The target is the bacterial antitoxin HicB: MKDMMRYRDYFGSVHYSDEDRVFFGRVEFIRALVSYEGTDVTSLRRSFEEAVDDYLETCQAAGHVPEKPFKGSFNVRVGAALHQRVAIAASQRGMTLNKFIVEVLEREAGKDLAV

The starting nanobody, numbered sequentially rather than by an antibody scheme, is: QVQLVESGGGLVQAGGSLRLSCAASGLTSRIQATAWFRRAPGKEREFVAAIRYSDDITYYADSVKGRFTISRDHAKNTVSLQMNSLRPEDTAVYYCAAARIFLEEGVGNPGLYNYWGQGTRVTVSA

All complexes described here are models, so every binding outcome is a prediction rather than a measurement.

The first variant combines R52→Q in the binder's CDR2 with R100→G, F102→L and N114→L in CDR3, and the modelled interaction gets much weaker. In the starting design, R52 and F102 rest against target L33, F102 also hydrogen-bonds to it backbone to backbone, R100 forms a salt bridge with target D54, and N114 grazes target T58. The variant cannot be placed reliably, so its contacts are unknown. Thinner packing around L33 and a loop loosened by glycine are both plausible causes. The starting design remains the current lead.

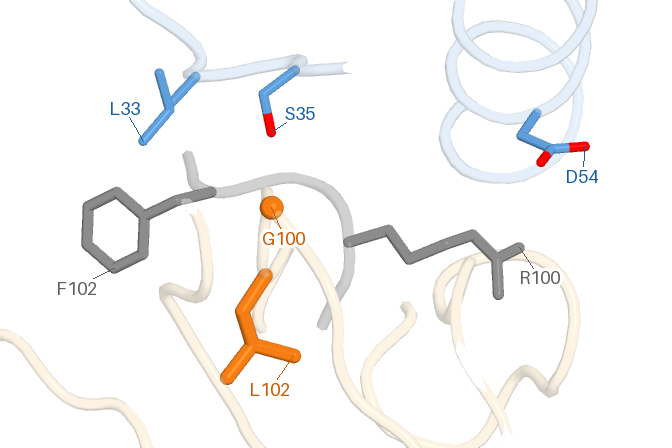
R100→G and F102→L near target L33, S35 and D54, with old side chains gray, new ones orange and target residues blue. The close-ups each come from a single predicted structure, whose polar contacts are dashed; some don't hold up in repeat predictions, and the text doesn't count them.

With R30→Y in CDR1 and L112→D in CDR3, the predicted interaction weakens sharply. Binder R30 only brushes target S35, Y36 and E50, while L112 lies against target A62. There is no trustworthy new pose, but a carboxylate is a poor partner for an alanine methyl group, and the tyrosine may carry its own cost.

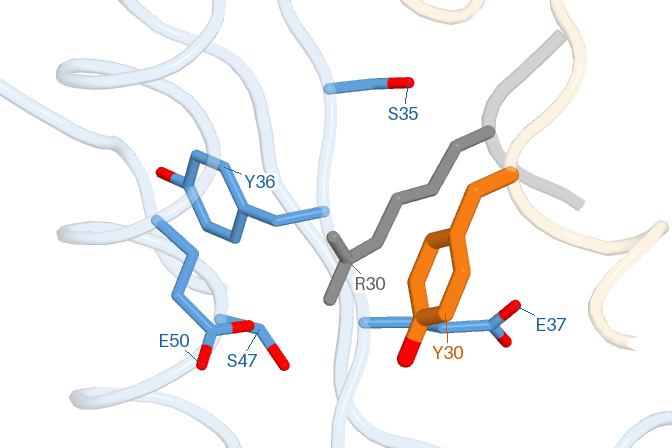
R30→Y beside target S35, Y36, E37 and E50.

S54→W, R100→Y, I101→W and E105→W together make the modelled interaction far weaker, with no dependable pose. Binder S54 has little contact to lose, but E105 pairs with target R31, R100 with target D54, and I101 nestles among target V34, Y55 and T58. The aromatics cannot keep those salt bridges, and tryptophan may be too large for the isoleucine's niche.

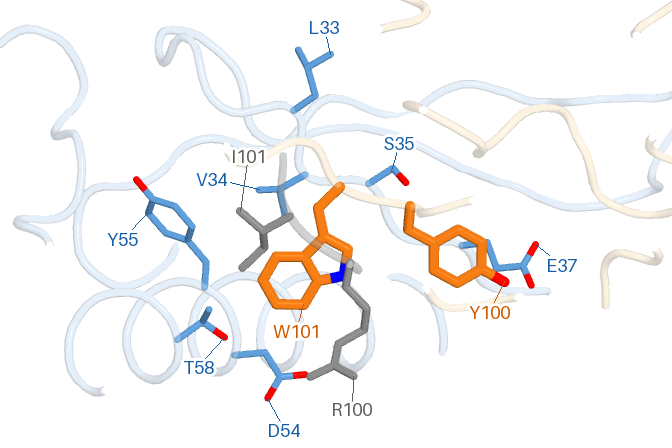
I101→W and R100→Y among target V34, D54, Y55 and T58.

Combining S29→N, R30→S, R100→Y and E105→W gives a weaker modelled interaction. The binder shifts, and position 29 trades its hydrogen bond with target E37 for one with D20 and contact with F24. Binder S30 lies along target S35 to E37, Y100 hydrogen-bonds to target D54 and the S35 backbone, and W105 settles against target T58, C59, A62 and H64. These gains apparently fail to repay the lost salt bridges and the lost packing of binder I101, L103 and L112 against target T58, H64 and A62, respectively.

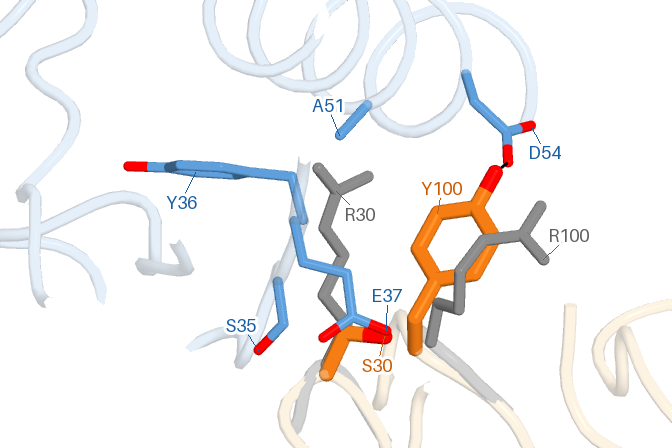
R30→S and R100→Y near target S35, Y36, E37 and D54, with the old binder laid onto the new pose.

On its own, I101→V weakens the predicted interaction. Valine reaches the same target residues as isoleucine, V34, Y55 and T58, so the contacts do not explain the loss. The shorter side chain may fill the space less well in this version of the loop.

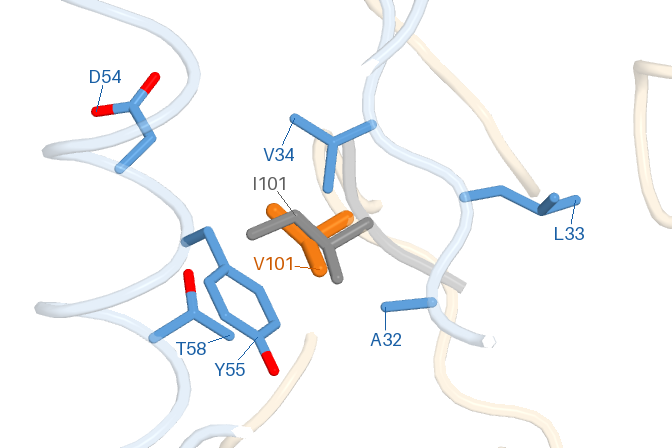
I101→V against target V34, Y55 and T58.

Pairing R30→Y with N109→W in CDR3 leaves the modelled interaction much weaker. Both original residues touch the target only lightly, N109 at A62, yet the variant has no convincing pose. Tyrosine at binder position 30 is a recurring suspect, though it has not been tested alone.

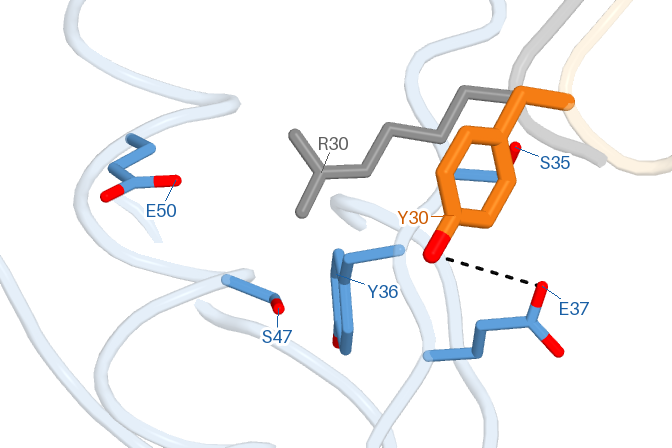
R30→Y with target S35, Y36, S47 and E50.

The next variant carries Q32→Y in CDR1 and F102→Q, and its predicted interaction is far weaker. Binder Q32 hydrogen-bonds to target S35 and joins F102 in covering target L33. No reliable geometry emerges. Glutamine at 102 could in principle keep the backbone hydrogen bond, but offers the leucine much less nonpolar surface, while tyrosine at 32 may not fit.

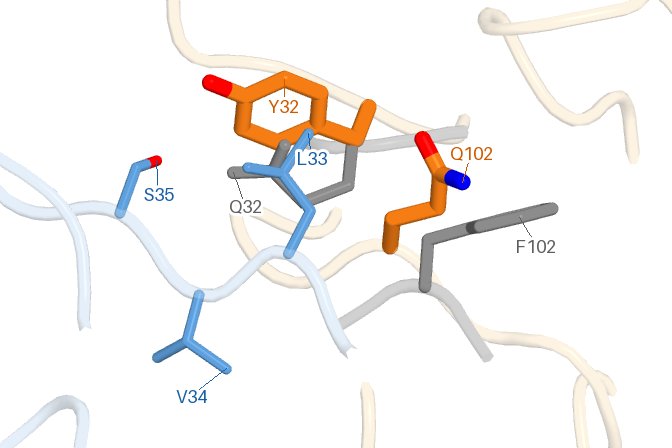
Q32→Y and F102→Q along target L33, V34 and S35.

Q32→R alone greatly weakens the modelled interaction and leaves the pose uncertain. This isolates binder position 32 as sensitive. Glutamine probably has the reach to lie on target L33 while bonding to S35, an arrangement that the longer, charged arginine would struggle to reproduce.

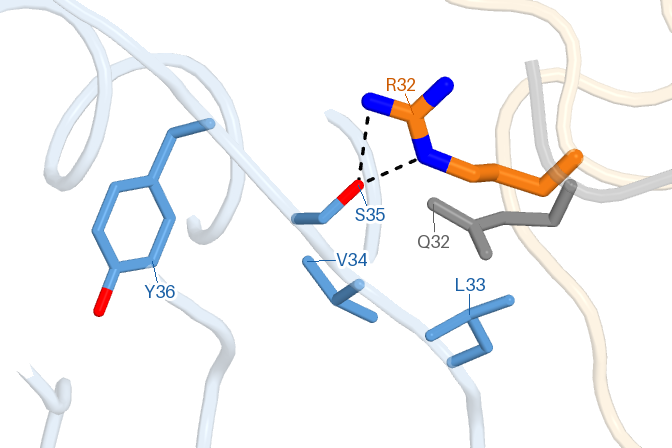
Q32→R beside target L33 through Y36.

When S29→K accompanies Q32→Y, the interaction is predicted to be much weaker. Binder S29 hydrogen-bonds to target E37, and lysine might seem a natural partner for that acid, but no credible pose shows such a pairing. Losing Q32 could be explanation enough, although the lysine cannot be cleared.

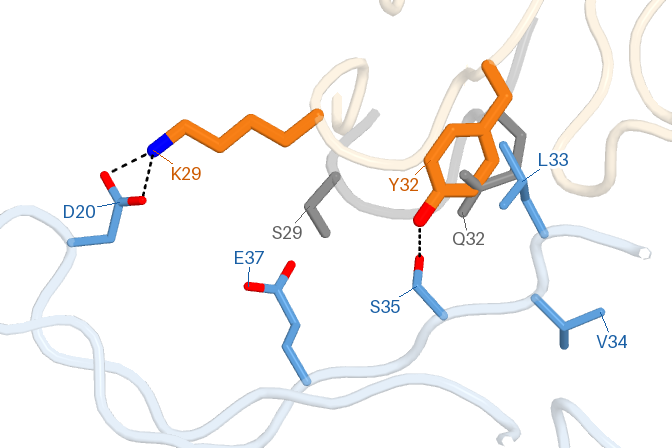
Q32→Y and S29→K near target D20, L33, S35 and E37.

The single substitution L103→K in CDR3 makes the modelled interaction far weaker. The leucine sits against target A32 and H64, whereas the lysine variant cannot be positioned with confidence. The likely cost is putting a charge where a neutral side chain is partly sheltered from water.

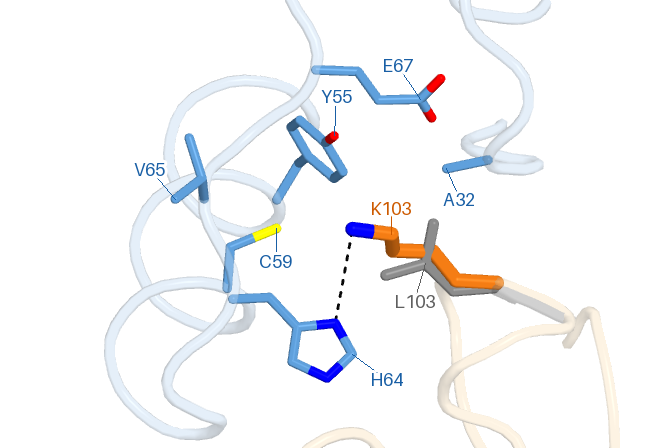
L103→K among target A32, Y55, H64 and E67.

With L112→F, the modelled interaction gets stronger. Leucine contacts only target A62, while phenylalanine keeps that contact and extends to T58 and H64. The broad ring seems to cover the end of the target helix more fully, with no charge to bury. This variant becomes the current lead, and F112 is carried forward.

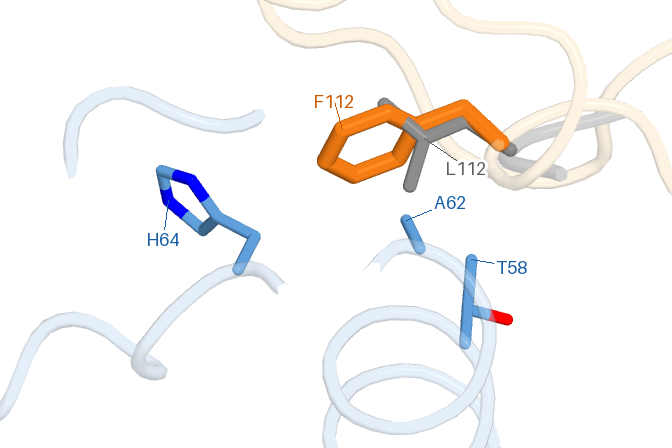
L112→F against target T58, A62 and H64.

Adding N114→H leaves the predicted interaction essentially unchanged. Where asparagine skims target T58, histidine rests against it and forms a hydrogen bond. That bond may do little more than replace one with water. The current lead keeps N114.

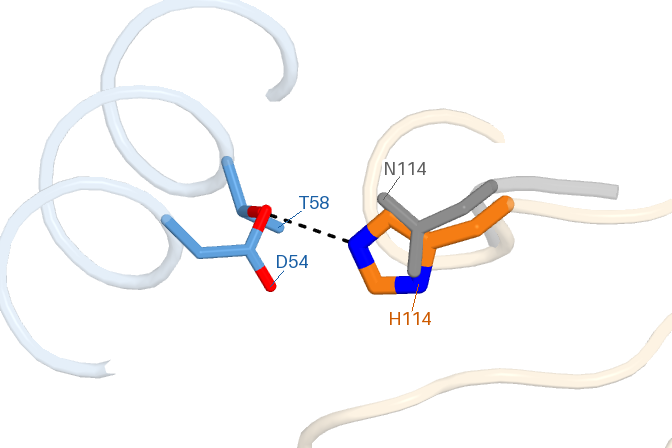
N114→H beside target D54 and T58.

A variant with R30→L, S54→Y, F102→W and E105→Y shows a much weaker modelled interaction. In the current lead, R30 has no consistent partner and S54 only grazes target L33, but F102 lies on L33 and E105 pairs with target R31. Crowding at L33 and loss of the salt bridge are reasonable guesses, though without a reliable pose or single substitutions the cause stays open.

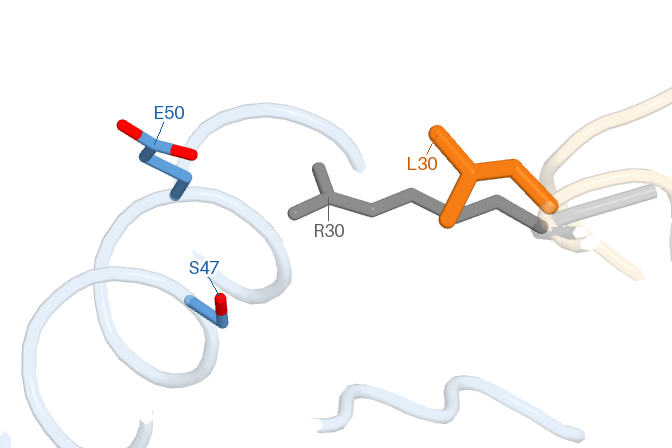
R30→L near target S47 and E50, with the variant laid onto the earlier design's pose.

R100→L and I101→V together strengthen the modelled interaction. Leucine gives up the salt bridge and only brushes target L33, V34 and D54, while valine keeps the contacts with target V34, Y55 and T58. The gains appear elsewhere: binder R30 meets target Y36, N109 meets target A62, and N114 hydrogen-bonds to target T58. Perhaps the pair lets the loops settle more closely. Valine alone is unfavorable in the starting design, so either leucine outweighs it or its effect depends on its surroundings, which now include F112. Both substitutions enter the current lead.

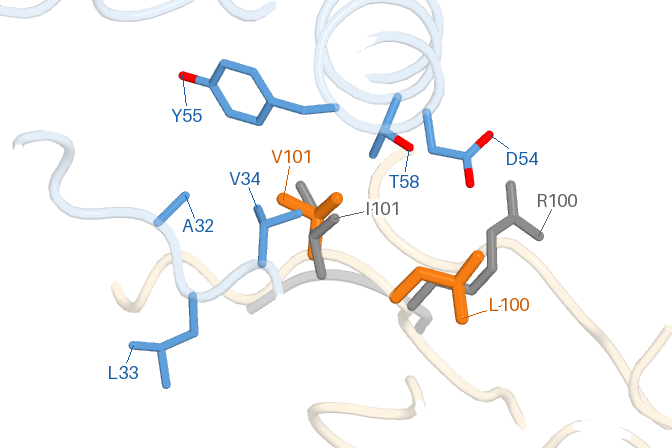
R100→L and I101→V among target L33, V34, D54, Y55 and T58.

Introducing Y53→L in CDR2 with L103→Y, G108→P and G111→A in CDR3 makes the predicted interaction stronger. Tyrosine keeps the contacts that L103 now makes with target R31, A32 and H64, and adds packing and hydrogen bonds to target Y55 and E67. Unlike lysine, it offers a neutral ring with a polar tip, which seems to suit this mixed surface. Binder A111 rests on target A62, which glycine hardly reaches, while N109 loses its packing there and its hydrogen bond to the A62 backbone. Binder S29 and L100 draw closer to target E37 and D54, respectively. Neither L53 nor P108 makes a steady contact, though proline may stiffen the loop. Y103 is the most visible contributor, but its share is not isolated. All four substitutions are kept.

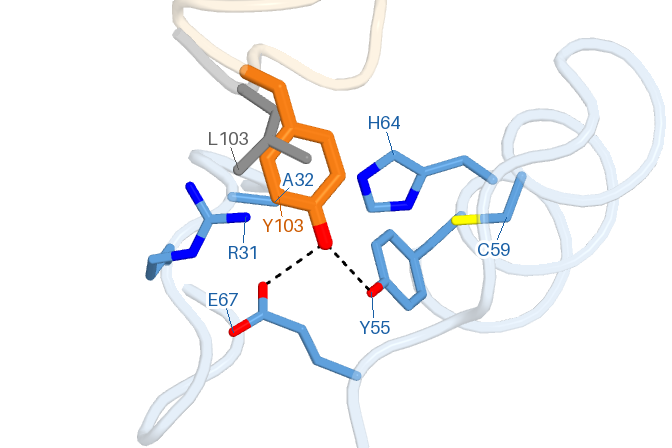
L103→Y surrounded by target R31, A32, Y55, H64 and E67.

The best design overall carries Y53→L, R100→L, I101→V, L103→Y, G108→P, G111→A and L112→F. Its interface is confidently modelled, and its predicted interaction is far stronger than that of the starting design. Its sequence is: QVQLVESGGGLVQAGGSLRLSCAASGLTSRIQATAWFRRAPGKEREFVAAIRLSDDITYYADSVKGRFTISRDHAKNTVSLQMNSLRPEDTAVYYCAAALVFYEEGVPNPAFYNYWGQGTRVTVSA

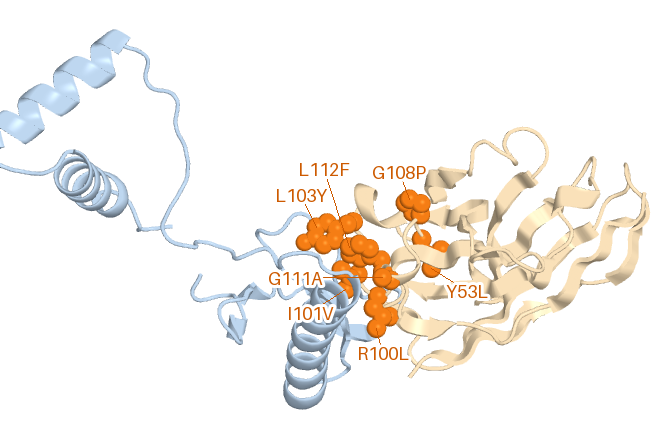
The whole final complex, with the target pale blue, the binder pale orange and side chains that differ from the start as orange spheres.

Against HicB, the predictions favor a CDR3 that covers the target helix from D54 to A62, and the loops beside it, with mostly nonpolar side chains. That means a compact branched residue at binder position 101, phenylalanine at 112, and a neutral, largely hydrophobic residue at 103, where tyrosine can also bond to target Y55 and E67. Position 100 need not be charged: leucine works alongside V101, and in the final model binder R30 supplies the salt bridge to target D54, along with a hydrogen bond to the target's S35 backbone.

They also favor keeping binder Q32, R52 and F102 around target L33, and the polar links from Q32 to target S35, S29 to target E37 and E105 to target R31, although of these only Q32 is tested alone. The clearest things to avoid are arginine at binder position 32 and lysine at 103. Aspartate at 112, tyrosine at 30 or 32, and several bulky aromatics added at once are also disfavored, though that evidence comes only from combinations.